User: A tryptophan sits in a loop of the superoxide dismutase from Candidatus Uhrbacteria, near histidines and a tyrosine. What suits a minibinder at this site?

Target: MFSLPSLPFDSNALKEFLSKETFDYHHGKHHAGYVATLNAMIENTPWAEKTLEKIIEGTRGNTPSIFHPAAQHFNHAFFWNCLSSETQSIPESLQKRLSASFKSENEFTRIFTDTALALFGSGWIWLVQNPDTTLGILSTTNAETPVATSQKPLLTLDLWEHAYYIDYRNDRARFVENFWNHINWNYVTSLLS

Starting binder: MTEEERRRRRRRKRELLRFIILEYEFFLEYLEEHGGADKNGKQIEEVKEIIRELKEIREELAD

Model: The structures here are modeled, so every effect on binding is a prediction, not a measurement. Each step mutates the template, the best binder so far. Mutated residues belong to the binder, and their contact partners, such as that tryptophan, W160, belong to the target.

User: What does K13V/E23H/I50T do?

Model: K13 rests on target A40 and M41, E23 hydrogen-bonds to H30 and Y34, and I50 meets H68 and N142. The trio is predicted to be very damaging. No reliable pose emerges, possibly because histidine cannot replace the carboxylate's bonds.

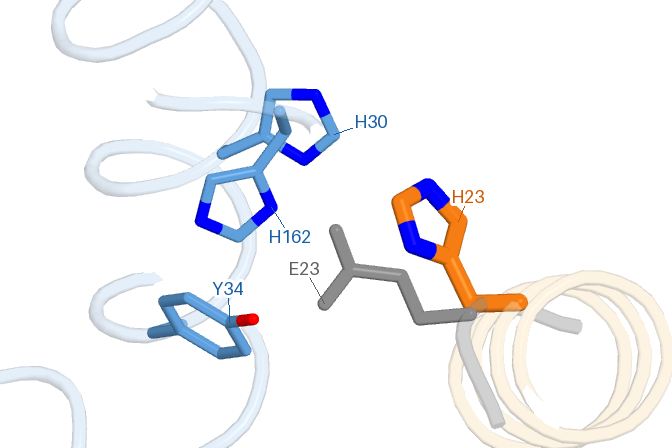
E23H overlaid on the template's pose, with the old side chain gray, the new orange, and target H30, Y34 and H162 blue. These views use one predicted model apiece and draw its polar contacts as dashes; the text goes by what most predictions agree on, which may be fewer bonds.

User: And L17M/Y24Q/Y30F?

Model: L17 touches target M41 and S65, Y24 bonds to H68 beside N142 and W160, and Y30 meets E161. This step is predicted to improve binding and becomes the template. The binder shifts: M17 lies on T37 and A40, Q24 bonds to N142, and F30 covers F120 and G121, a patch that may suit a nonpolar ring.

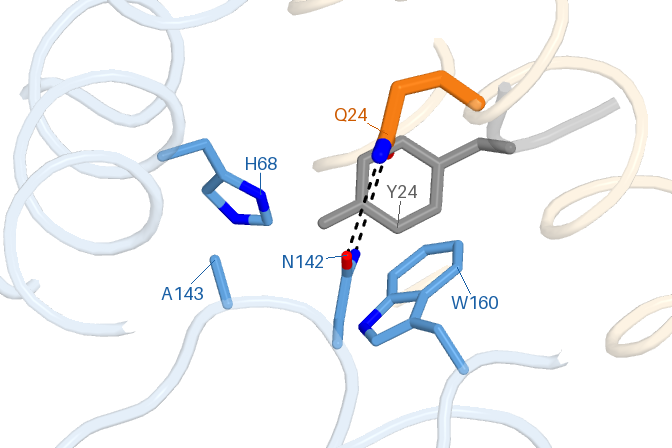
Y24Q beside target H68, N142 and W160.

User: How about M17L/E23D/F30Y?

Model: M17 and F30 hold those new contacts, while E23 bonds to target H30, Y34 and H162. A weaker binder is expected. The pose moves, putting L17 on M41 and Y30 on G121 and E161. D23 keeps only the Y34 bond, probably for lack of reach.

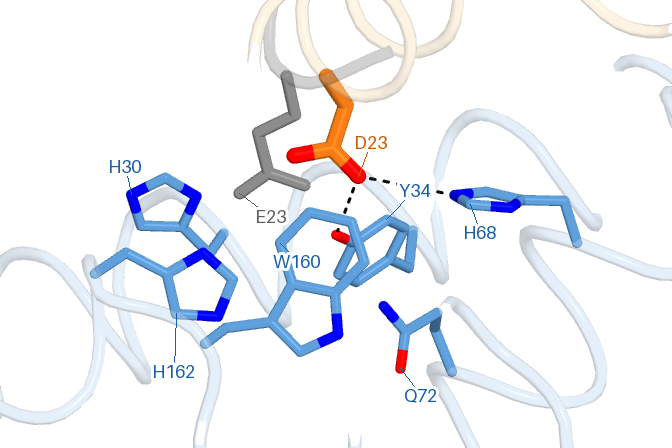
E23D among target H30, Y34, W160 and H162.

User: What about E53S alone?

Model: E53 hydrogen-bonds to target S65. Serine is predicted to be harmless but no gain, so the template stays. It only grazes M41 and S65, suggesting that the bond is dispensable.

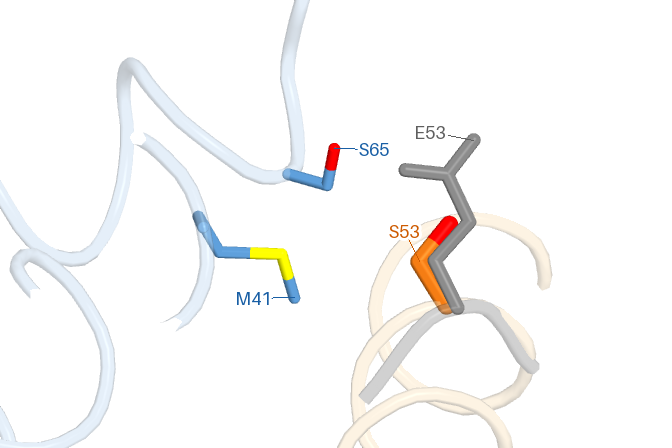
E53S near target M41 and S65.

User: And M17L/Q24K/I50L?

Model: M17 contacts target T37 and A40, Q24 bonds to N142, and I50 leans on P64 and H68. Together the mutations are predicted to impair binding severely. The binder's placement becomes uncertain, perhaps because lysine brings a charge where a neutral amide fits.

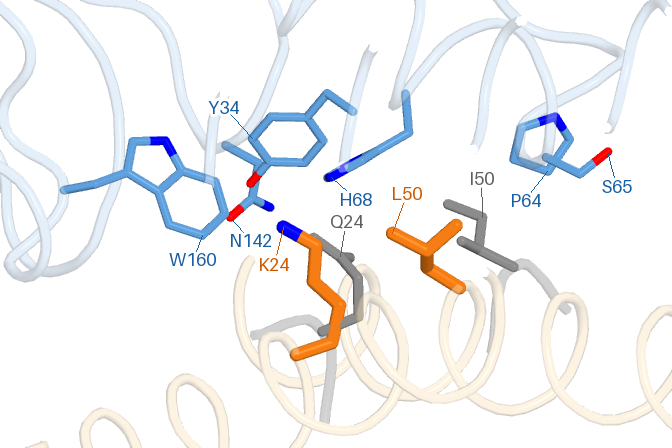
Q24K/I50L with target P64, H68 and N142.

User: What happens with F19W/F27H?

Model: F19 touches target K29, and F27 lies against S122, N142 and W160. The pair is predicted to be harmful. H27 keeps those partners, but W19 moves onto H30, G33 and Y34 as the pose shifts. Either tryptophan's bulk or histidine's polarity could be responsible.

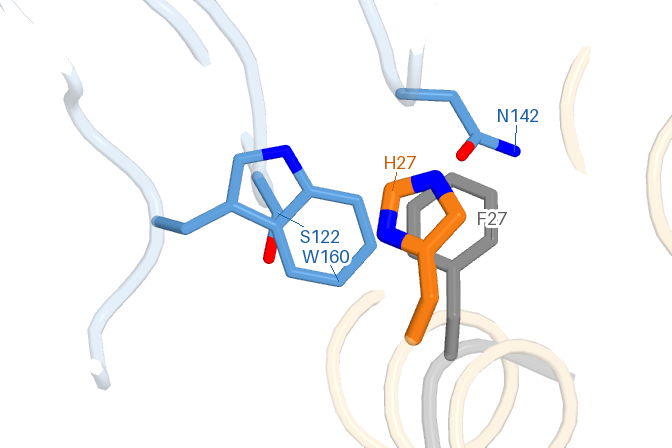
F27H against target S122, N142 and W160.

User: And E23Q/F30Q/E53M?

Model: E23 bonds to target H30, Y34 and H162, F30 covers F120 and G121, and E53 bonds to S65. This variant is expected to be a much weaker binder. It has no dependable pose, and losing two acids and a ring together obscures the cause.

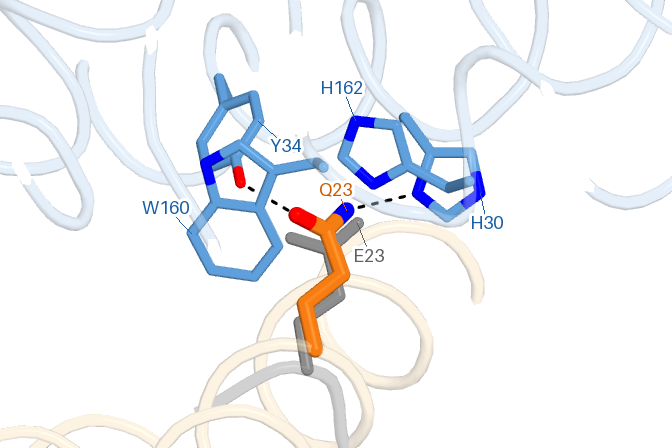
E23Q near target H30, Y34 and H162.

User: How does L16M fare?

Model: L16 sits against target K29, A32 and A36. Methionine is predicted to impair binding. It trades K29 for G33, so branched leucine may fit this helix surface better than a flexible chain does.

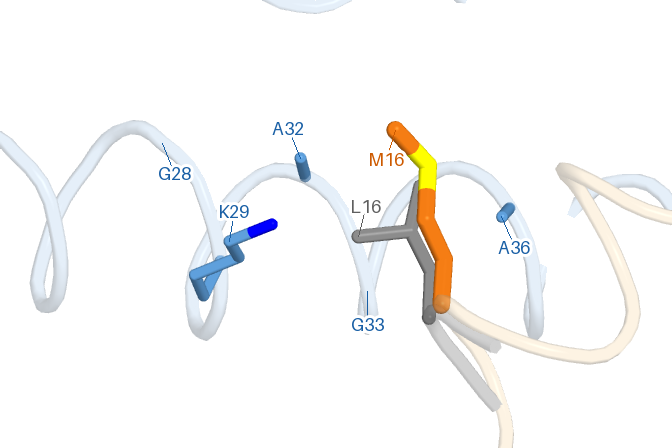
L16M along target K29, A32, G33 and A36.

User: What of E23F/Q24L/F30S?

Model: E23 bonds to target H30, Y34 and H162, Q24 to N142, and F30 meets F120 and G121. The set is predicted to be highly damaging. No convincing pose forms, plausibly because nonpolar groups replace hydrogen-bonders while serine gives up ring packing.

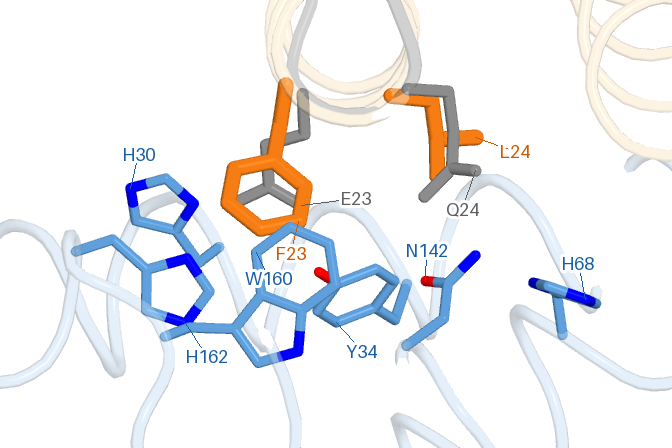
E23F/Q24L overlaid on the template's pose, with target H30, Y34, N142 and H162.

User: And E23A/E49M/I50L?

Model: E23 has those same three bonds, E49 brushes target S65, and I50 contacts P64 and H68. A far weaker binder is expected. Its position is unresolved; alanine cannot make glutamate's bonds, though the other mutations may contribute.

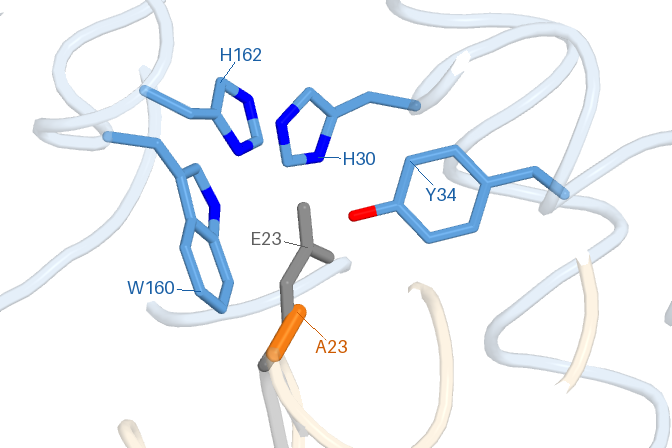
E23A overlaid on the template's pose, with target H30, Y34 and H162.

User: What does M17L/I20Y/F27N do?

Model: M17 touches target T37 and A40, I20 meets G33 and Y34, and F27 contacts S122, N142 and W160. This step is predicted to be very harmful. L17 keeps only T37, Y20 lies on Y34 and T37, and N27 bonds to S122 and touches W160. Binder L16 loses K29 and A32, so tyrosine may be wedging the helices apart.

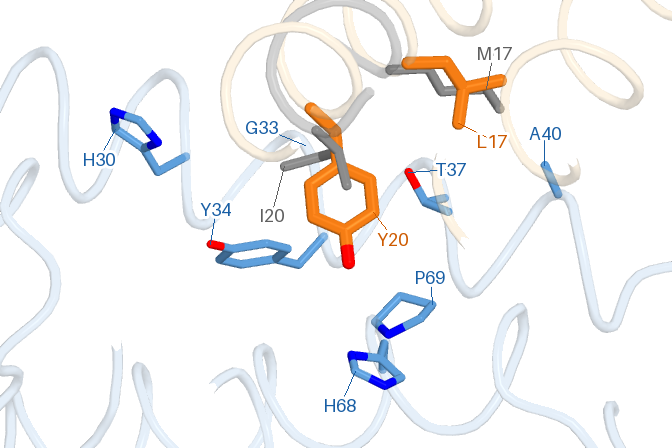
I20Y/M17L facing target G33, Y34, T37 and A40.

User: And E53D?

Model: E53 touches and bonds to target S65. Aspartate is predicted to be advantageous and enters the template. The bond persists, and binder E49 gains contact with P64. The shorter acid may let the second helix settle closer.

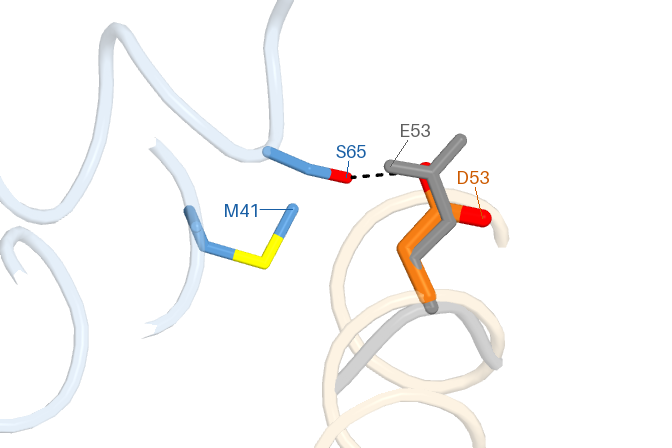
E53D near target M41 and S65.

User: How about F19Y/A62K?

Model: F19 rests on target K29, while A62, in a loop, has no lasting partner. The pair is predicted to impair binding sharply. No trustworthy pose results, which these contacts do not explain.

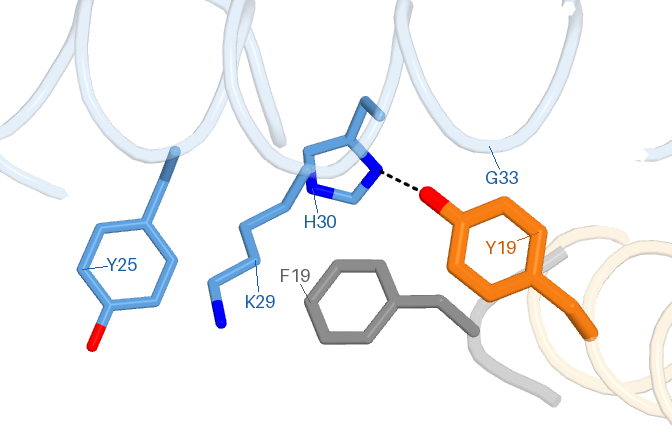
F19Y beside target Y25, K29 and H30.

User: And F19Y/K48R/I57V?

Model: F19 touches target K29, K48 has no steady partner, and I57 meets A40 and M41. This combination is predicted to be helpful and is carried forward. Y19 and V57 keep those contacts, R48 remains unengaged, and binder K13 gains A36. The cause is unclear, but Y19 is evidently acceptable in some combinations.

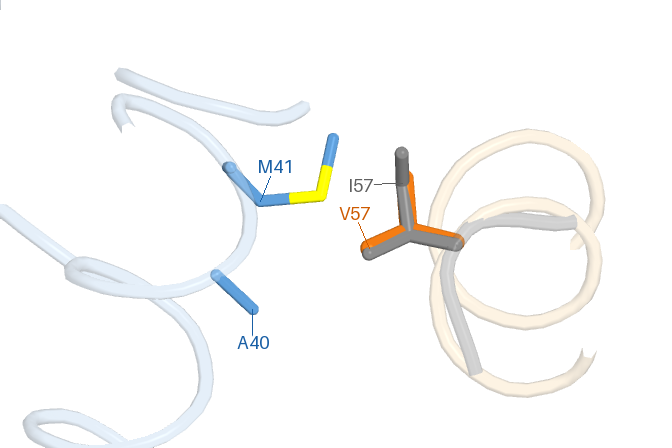
I57V against target A40 and M41.

User: What about I20M/D53G?

Model: I20 lies on target G33 and Y34, and D53 bonds to S65. These mutations are predicted to be severely damaging. M20 meets Y34 and T37, G53 loses the bond, and binder E23 stops packing against H30. Methionine may crowd the site, and glycine may loosen its helix.

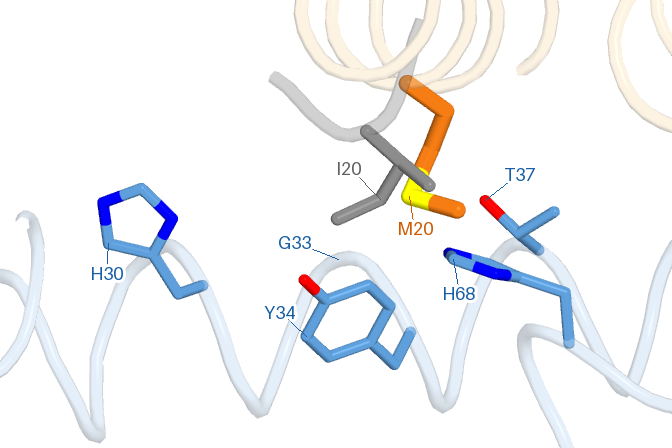
I20M facing target G33, Y34 and T37.

User: And Q24R/F30W/D53G?

Model: Q24 now bonds to target H68 and N142, F30 covers F120 and G121, and D53 bonds to S65. The result is expected to be a far weaker binder. It cannot be placed reliably, perhaps owing to the two larger side chains or glycine's flexibility.

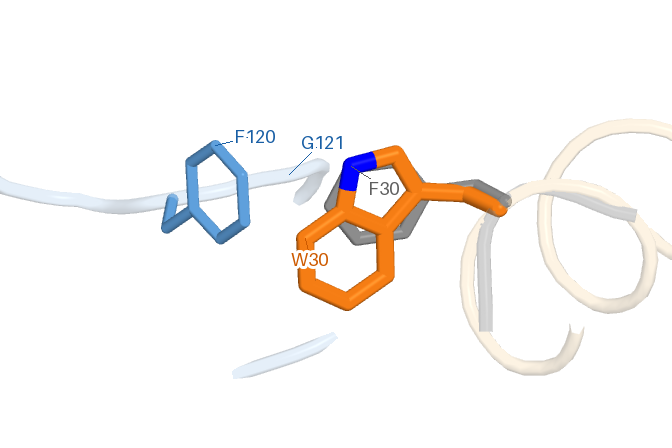
F30W overlaid on the template's pose, with target F120 and G121.

User: How does K13T/I20A fare?

Model: K13 touches target A36, and I20 meets G33 and Y34. A stronger binder is expected, and it becomes the template. T13 keeps A36 and A20 keeps Y34, while binder E23 gains packing against H162 and Q24 loses H68. Alanine may allow a closer approach, though its effect is not separated from threonine's.

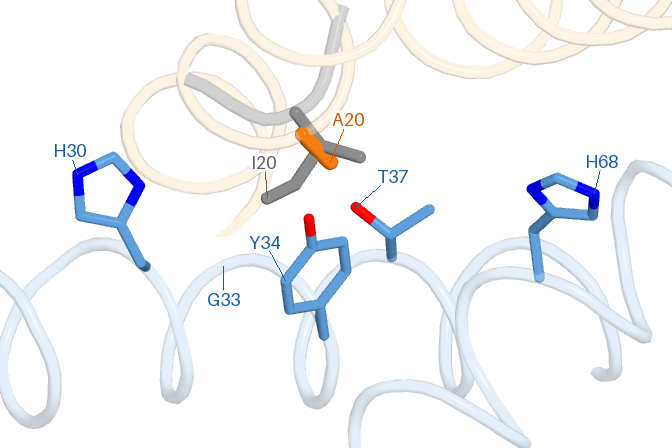
I20A facing target G33, Y34 and T37.

User: Which design comes out best, and what does this target want?

Model: The best carries K13T/L17M/F19Y/I20A/Y24Q/Y30F/K48R/E53D/I57V and is expected to be a much stronger binder than the start.

Its sequence: MTEEERRRRRRRTRELMRYAILEQEFFLEFLEEHGGADKNGKQIEEVREIIRDLKEVREELAD

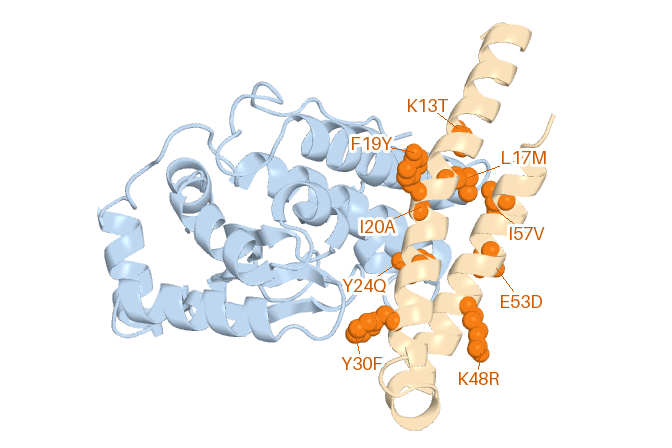
The final complex, with the target pale blue, the binder pale orange and side chains that differ from the start as orange spheres.

The predictions favor a polar center: glutamate at binder position 23, reaching target Y34 and H162, and glutamine at 24, bonding to N142. Beside it they favor phenylalanines at 27 and 30, against target W160 and F120. Along the target helix from K29 to M41, they favor leucine at 16, methionine at 17 and a small residue at 20. On the binder's second helix, I50, L54 and V57 supply nonpolar packing, and aspartate at 53 bonds to target S65.

They disfavor replacing E23, positive charge at 24, bulk at 20, polar residues at 27 or 30, glycine at 53 and methionine at 16. Only the preferences for L16 and D53 rest on single mutations; the others are inferred from combinations.